# A minibinder against a Chitinophaga DUF4251 protein

The target is a DUF4251 domain-containing protein from Chitinophaga: MKQLLLTTLMGVFSLTTLAQQKTNLAKLQFDELAAKVLQGITGVRQGKLYDLPNMLSYGIDNKGVLLFDRYAPPHVELLAYNEKVAGFGFRIMSYAFQQEIKDYLEDHYALKLADSSRWGKQYTYADSQVTINFQAVPETDFKQGRSGYLDIKTSTLTKAIAVQEEKYKKVHR

The starting binder has 77 residues: MIEELELTADEAYDLLAKLDRKFAKVPREFNAMQFYQRIVRENPDKRHRLRVNAAALDDDVDDLDDDDLDFELEVIG

Structure prediction before any mutation:
């Protein structure tokens, strides 16, 4: 009796701790309810994405949120459109991690170099389901406190954002 | 108090990168900052106007919330 109760308690505690501490961004299910995906994740703050109630961003400062099961960006933005997960994005804080992301994306997507300038290289991918934006900066930029950037969004959210961006540009010409 | 700064593209991009770096530990909306940097990259030969809370420019002030980090960028020629 005592050994069974102790084993059960230790098992439940261990499973609960492991399950609650890790979320893999590469396996994130788009179109799930954002509230369900965020359930049990601490360090979350809701922010504005635009001046619309159906376009939200959730800032997540939680080391259990990983890319490739081993990288914990210090801050992740989880994007929601109409209450459902529609994307994520984060700053890339090291050159080594930037190169690993680049290799992964090139292995799984036909990335296109959309721009190359003194501020870095912008790579994009788009299909009917998703868009990917990847900014690579020179290695020396990391020594200067600059960062790369990655986002992955549904094409639906990307189109909705483009409408808001065009409206912004029209007001601020 | 809102400051208005009229900047070259290089000045605007450097300031946006500094603000992003300075507040890297404060939760905020990445899309807004990335959008403003993209505006500058798309207009490298233009001047830009940045409207920003003056406290965000003060290196001695670290105690800001998300509303204090509200930035607005405009291409002005």
């Amino acid at each position: 009796m005592k050994q069974l109760l102790l084993t059960t308690l230790m098992g439940v505690f261990s499973l609960t701790t492991l399950a609650q501490q890790k979320t893999n961004l590469a396996k994130l299910q788009f179109d799930e309810l954002a509230a369900k995906v965020l359930q049990g994740i601490t360090g979350v703050r809701q922010g504005k994405l635009y001046d619309l109630p159906n376009m939200l961003s959730y800032g997540i400062d939680n080391k259990g949120v990983l890319l490739f099961d081993r990288y914990a960006p210090p801050h992740v933005e989880l994007l929601a459109y109409n209450e459902k997960v529609a994307g994520f994005g984060f700053r890339i804080m090291s050159y080594a991690f930037q190169q690993e992301i680049k290799d992964y994306l090139e292995d799984h997507y036909a990335l296109k170099l959309a721009d190359s300038s003194r501020w870095g290289k912008q790579y994009t991918y788009a299909d009917s389901q998703v868009t990917i934006n990847f900014q690579a900066v020179p290695e020396t930029d990391f020594k200067q406190g600059r960062s790369g950037y990655l986002d992955i969004k549904t094409s639906t959210l990307t189109k909705a954002i483009a409408v808001q961006e065009e409206k912004y540009k029209k007001v601020h010409r | 108090m809102i400051e208005e700064l009229e900047l070259t593209a290089d000045e605007a991009y450097d300031l946006l990168a500094k603000l992003d770096r300075k507040f890297a530990k404060v939760p905020r909306e990445f899309n807004a900052m990335q959008f403003y940097q993209r505006i500058v990259r798309e207009n490298p030969d233009k001047r830009h106007r940045l409207r920003v809370n003056a406290a965000a420019l003060d290196d001695d002030v670290d105690d800001l919330d998300d509303d204090d980090l509200d930035f607005e960028l405009e291409v002005i020629g």

The site spans a face of target strands, including E77, R91 and Y149, a helix carrying E165, Y168 and K169, and loops bearing R118, W119 and R146. The binder's first helix lies against those loops. Its second helix sets F30 on the strands and F35 against the target helix, while its third strand runs past the target's Y168 and H172.

All structures and binding outcomes here come from computation, and none has been measured. Each step makes substitutions in the binder and is compared with the working design, the best so far, which changes only when a variant comes out ahead in the prediction.

## Contacts around the target's W119 and Y168

The first step, D14T/R21K/R41S, is predicted to bind far worse. T14 loses the aspartate's salt bridge to the target's R146, and S41 only grazes the target's W119, where arginine lay against both that ring and Q122. K21 still rests on the target's G145, so the two shortened side chains are the likelier causes.

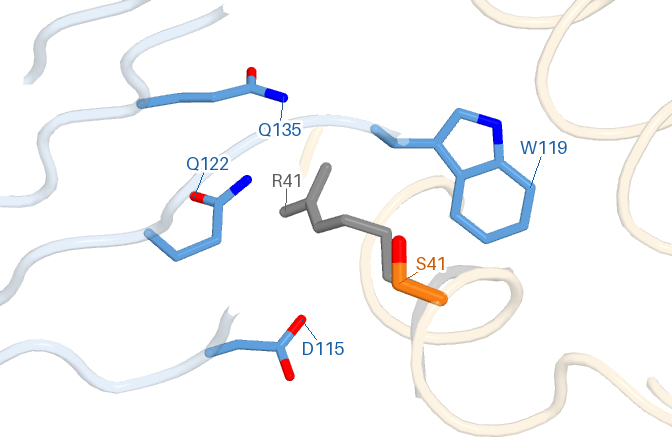
R41S beside the target's D115, W119, Q122 and Q135, with the old side chain gray, the new one orange and target residues blue. Each close-up shows one of several predicted models, with close polar atoms joined by dashes; the description keeps to bonds found in a majority of the models.

E29R/F35N/V75L comes out behind in the prediction. In the second helix, R29 leaves the target's L49, and N35 gives up the phenylalanine's packing against the target's E165, Y168 and K169. L75 makes no lasting contact. A small amide probably covers the target helix poorly.

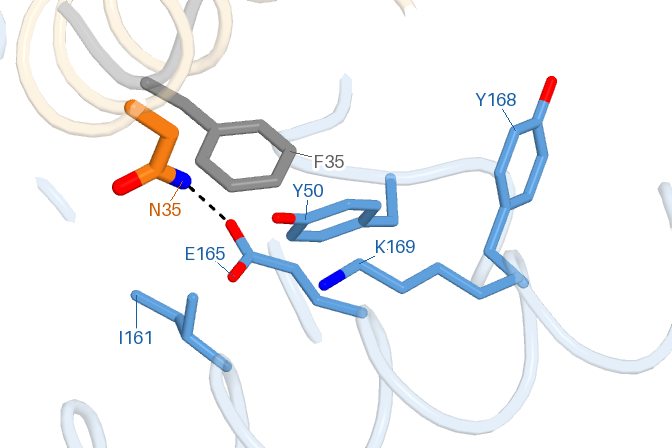
F35N near the target's Y50, E165, Y168 and K169.

With R21E/F35L/L73V, predicted binding is about unchanged. L35 still packs against the target's E165 and Y168, suggesting that a nonpolar side chain there need not be aromatic. E21 leaves the target's G145 and V73 loses a backbone hydrogen bond to its Y168, so neither contact looks indispensable.

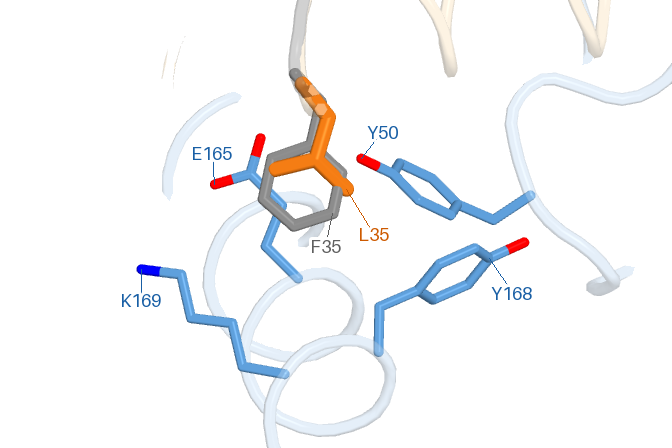
F35L with the target's Y50, E165, Y168 and K169.

A9L/D14Y/E72P is predicted to destabilize the complex severely, and no reliable binding mode emerges. In the working design, A9 sits against the target's W119, D14 pairs with its R146, and E72 hydrogen-bonds to its H172. Crowding, lost charge or a proline disrupting the third strand could each be responsible.

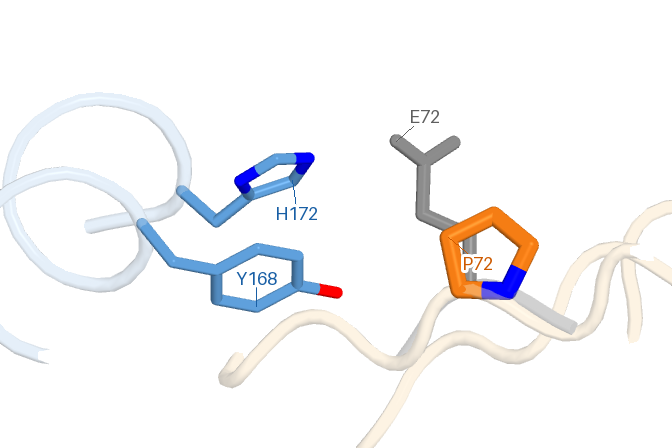
E72P near the target's Y168 and H172, with the variant laid onto the earlier pose.

R28Q/F35L/E72T comes out level in the prediction. Loop residue Q28 settles against the target's K48, and L35 again covers its E165 and Y168. T72 gives up the hydrogen bond to the target's H172, which appears expendable in this combination.

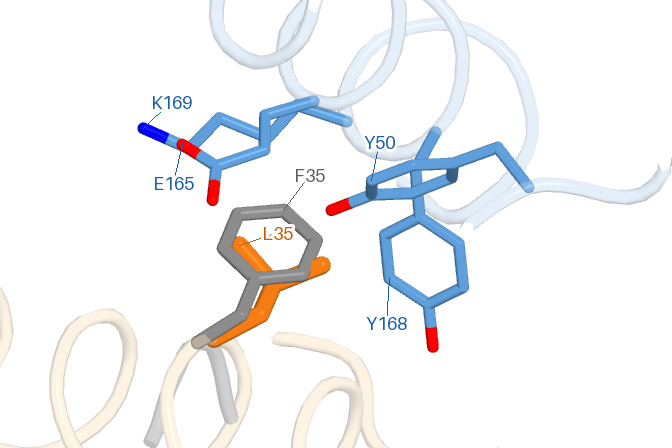
F35L against the target's E165 and Y168, with Y50 and K169 also drawn.

## The first helix and the interface edges

D10N/A17I/E29Y is predicted to bind about as well as the working design. N10 trades a salt bridge with the target's R118 for a hydrogen bond, so a neutral polar group may suffice. I17 merely brushes the target's G145 and R146, and Y29 leaves its L49.

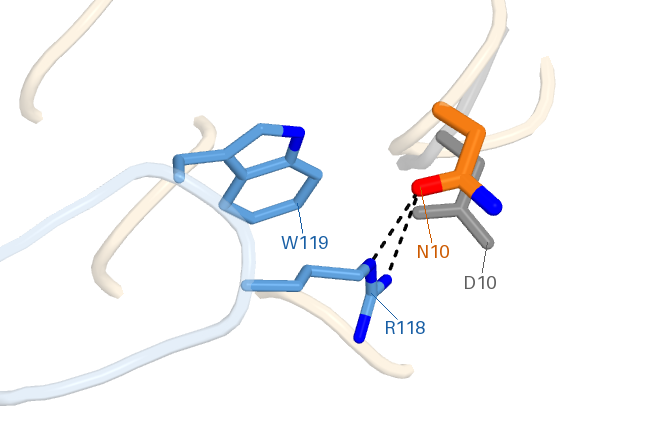
D10N beside the target's R118 and W119.

A9L/L73A/E74Y falls far behind in the prediction, with no dependable placement on the target. It alters the third strand's contacts with the target's Y168 and H172, but also repeats A9L. That recurrence suggests too little room beside the target's W119, without isolating the cause.

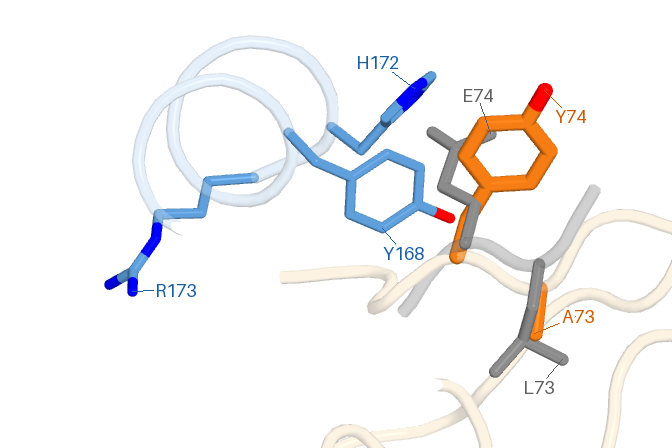
E74Y and L73A near the target's Y168, H172 and R173.

A9I/D10T/E29D is predicted to bind worse, and the binder shifts. I9 comes off the target's W119, T10 scarcely reaches its R118, and D29 puts a negative charge close to its E77. The binder's Y13 and D14 also lose their polar links. Both a branched side chain at 9 and repulsion at 29 could drive the movement.

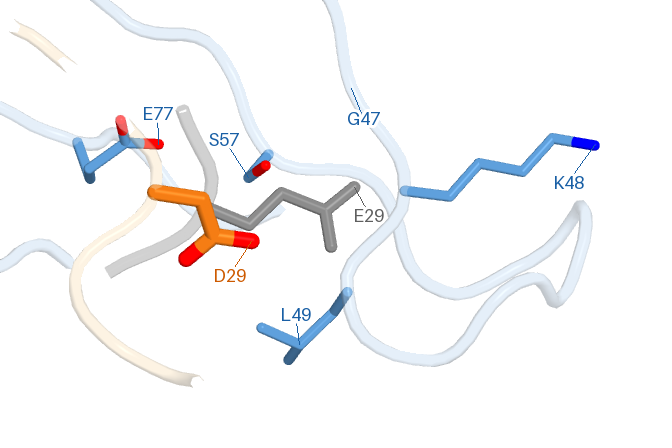
E29D among the target's G47, K48, L49, S57 and E77.

For P27A/E42D/P44L, the prediction is a heavily destabilized complex whose arrangement is uncertain. The original prolines, in loops flanking the second helix, rest on the target's R45 and W119 respectively, and E42 pairs with its K169. Looser loops or the aspartate's shorter reach might matter, but no trustworthy contacts remain to decide.

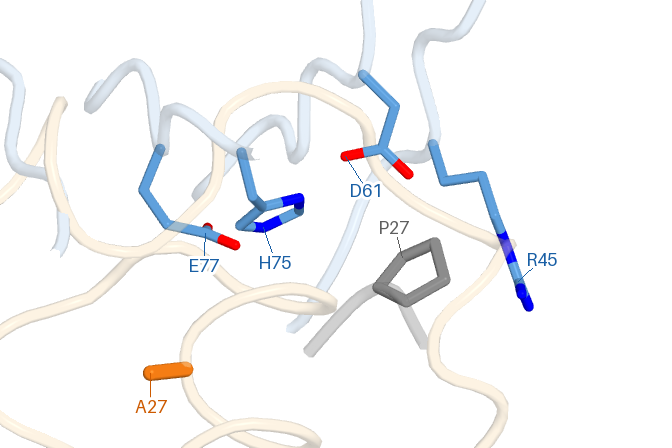
P27A near the target's R45, D61, H75 and E77, with the variant laid onto the earlier pose.

## The second helix on the target's strands

A9W/Y13I/F30D is predicted to bind far worse, again without a credible docked structure. F30 normally nestles among the target's H75, E77, G89, F90, R91 and Y149, where aspartate would probably bury a charge beside E77. The step also adds bulk at 9 and removes the Y13 hydroxyl that bonds to the target's Q135, so the blame cannot be assigned.

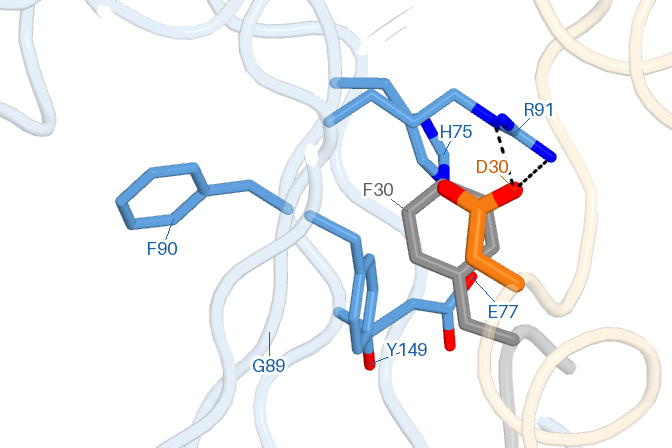
F30D with the target's H75, E77, G89, F90, R91 and Y149.

F30W/F35W/E72Q comes out far behind in the prediction. W30 abandons the phenylalanine's pocket and only skims the target's L49, suggesting that the indole fits awkwardly. W35 keeps the target's Y168 and K169 but loses E165, and Q72 lets go of its H172.

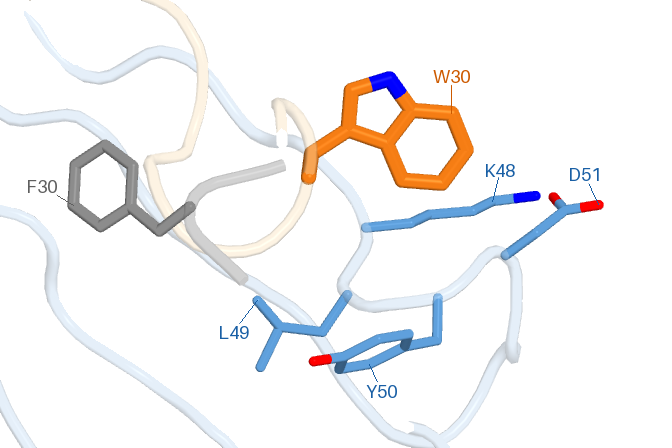
F30W near the target's K48, L49, Y50 and D51, with the old binder laid onto the new pose.

A9S/K25E/F30M leaves predicted binding essentially where it was. The small S9 stays against the target's W119 and hydrogen-bonds to its R118, while E25 remains peripheral. M30 retains the pocket contacts apart from the target's H75, so a flexible nonpolar chain seems an adequate filler.

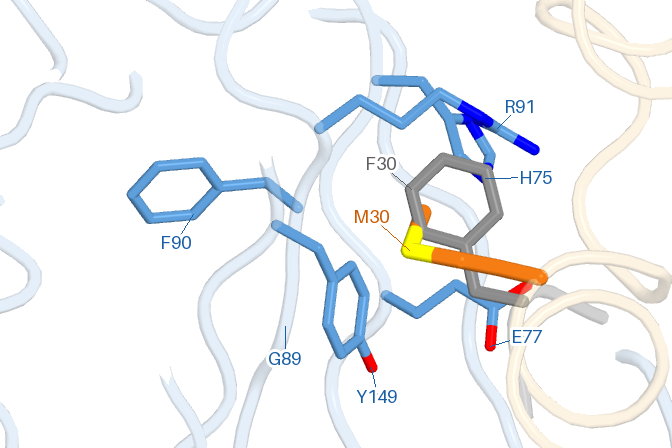
F30M among the target's H75, E77, G89, F90, R91 and Y149.

N31T/R38L/L73M is predicted to destabilize the complex greatly. T31 still meets the target's L49, but L38 cannot make the arginine's salt bridge to its E165, and M73 loses the backbone bond to its Y168. Since that bond was lost earlier at no evident cost, the missing charge at 38 is the stronger suspect.

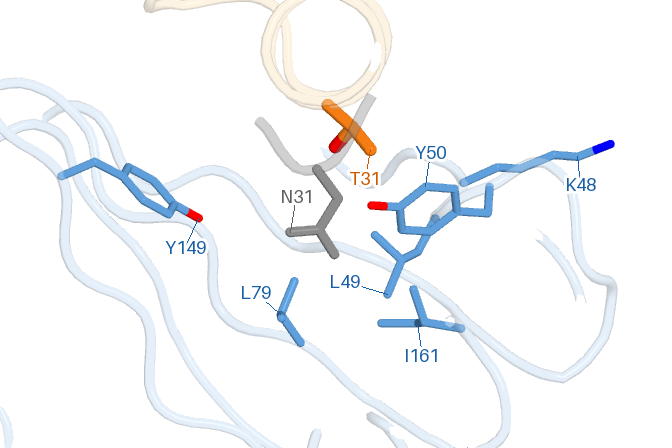
N31T with the target's K48, L49, Y50, L79 and Y149.

D10E/F30W/Q34L is predicted to bind worse, despite new contacts. E10 pairs with the target's R146 as well as R118, and L34 keeps the packing on its Y149. W30 reaches the target's K48 through the backbone and L49 by packing, but loses H75, F90 and R91. Tryptophan again appears too large to sit as phenylalanine does.

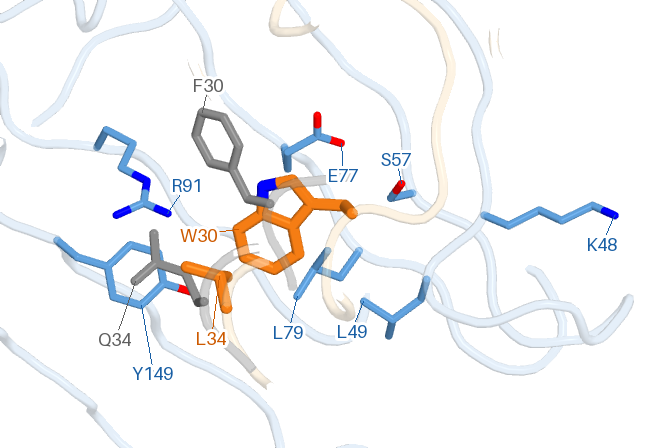
F30W and Q34L near the target's K48, L49, E77, R91 and Y149.

A17D/E29A/F30L comes out ahead in the prediction and becomes the working design. D17 forms a salt bridge with the target's R146, where alanine made no lasting contact. A29 gives up the target's L49 but removes an acid near its E77, and L30 holds the pocket except for H75. The binder's R28 and N31 also gain hydrogen bonds to the target's E77 and Y50, respectively. Better charge matching and a compact pocket residue plausibly both contribute.

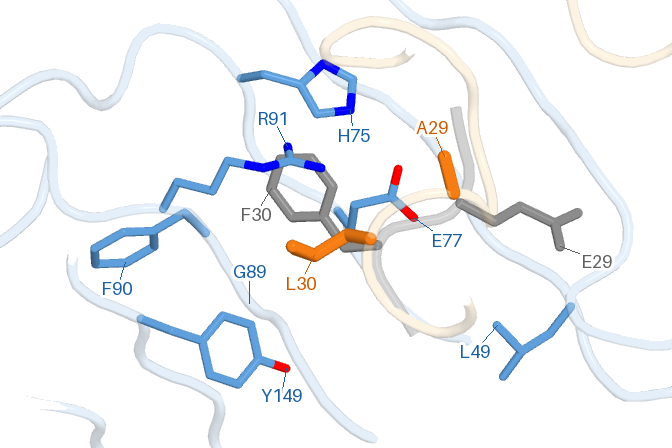
F30L and E29A with the target's L49, E77, G89, F90, R91 and Y149.

Built on that design, R28G/N31F/D66E is predicted to stabilize the complex further and is carried forward. F31 trades the hydrogen bond to the target's Y50 for broader packing across its L49, E77, L79 and D151, a patch whose leucines should suit a ring. G28 leaves the target's K48 but keeps the backbone bond to E77, and the binder's A24 gains one to the target's R91. E66 makes only glancing contact. F31 is the most apparent gain, though glycine may help the loop settle.

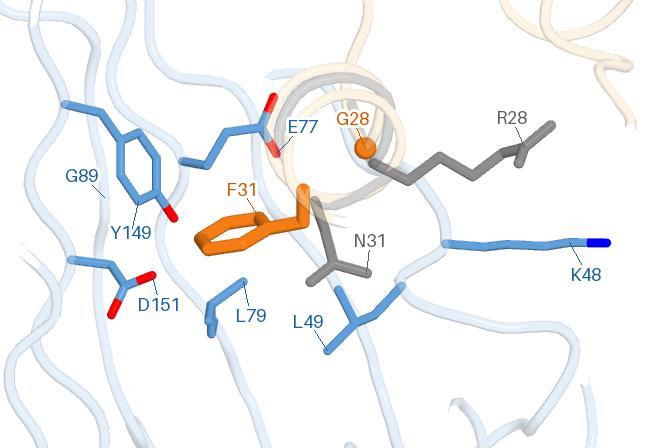
N31F and R28G among the target's K48, L49, E77, L79 and D151.

## The loops flanking the second helix

E4T/P44A/L50I makes no appreciable difference to predicted binding and is not kept. Strand positions 4 and 50 have no stable target contact before or after. A44 rests on the target's W119 as proline did, so the proline ring seems unnecessary there.

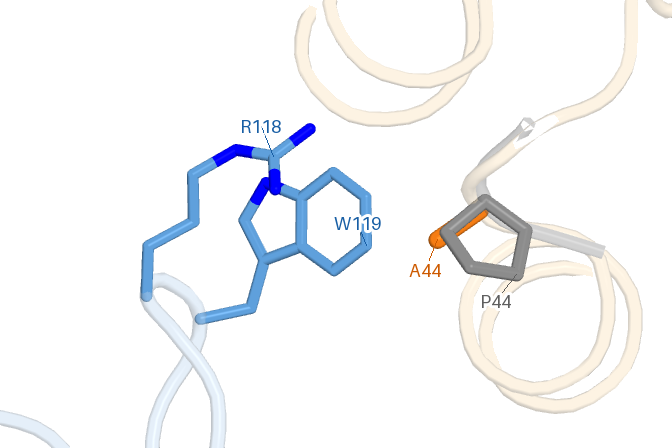
P44A beside the target's R118 and W119.

R21K/P27E/F35P is predicted to bind far worse. K21 stays on the target's G145, and E27 loses its G59 but gains a salt bridge to its R45. P35, however, almost entirely leaves the target helix, and the binder's A24 and F31 lose contacts with the target's R91 and L49. Proline probably distorts the second helix as well as removing nonpolar cover.

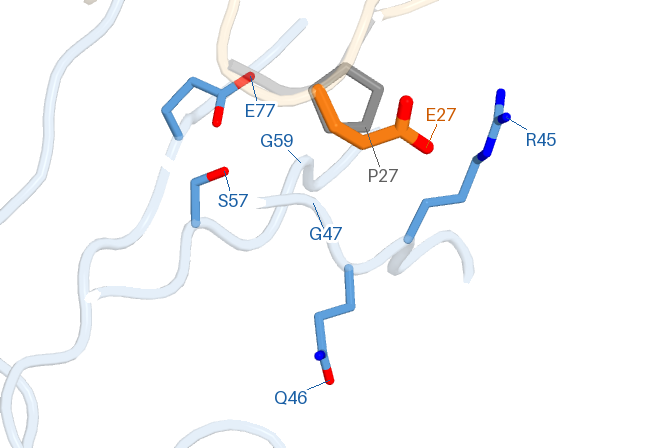
P27E near the target's R45, Q46, G47, G59 and E77.

## The resulting complex

The best design carries A17D/R28G/E29A/F30L/N31F/D66E. It is predicted to bind far better than the start, with a confidently modelled interface.

Its sequence is: MIEELELTADEAYDLLDKLDRKFAKVPGALFAMQFYQRIVRENPDKRHRLRVNAAALDDDVDDLDEDDLDFELEVIG

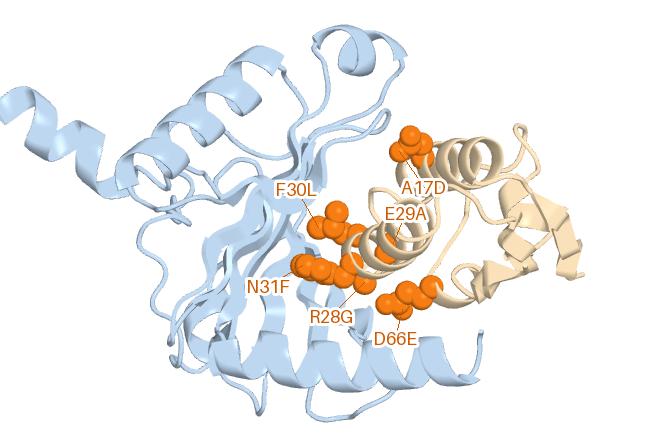
The whole final complex, with the target pale blue, the binder pale orange and side chains that differ from the start as orange spheres.

## What this target wants

The predictions favor a nonpolar core on the binder's second helix: leucine at 30 between the target's R91 and Y149, phenylalanine at 31 over its L49 and L79, and phenylalanine or leucine at 35 against its Y168. Methionine or phenylalanine also fits at 30. The preceding loop does well with P27, G28 and A29, approaching the target's E77 through the backbone.

Around that core, they favor complementary charges. Binder D10, D17 and D20 meet the target's R118, R146 and R91, while binder R38 and E42 meet its E165 and K169. The target's W119 is best served by a small residue at 9, with Y13 and R41 alongside.

Variants with bulk at 9, aspartate at 29, tryptophan or aspartate at 30, asparagine or proline at 35, or loss of arginine at 38 or 41 all fare worse in the predictions. Because every step combines substitutions, these preferences remain inferences, firmest where a pattern recurs, as at positions 9, 30 and 35.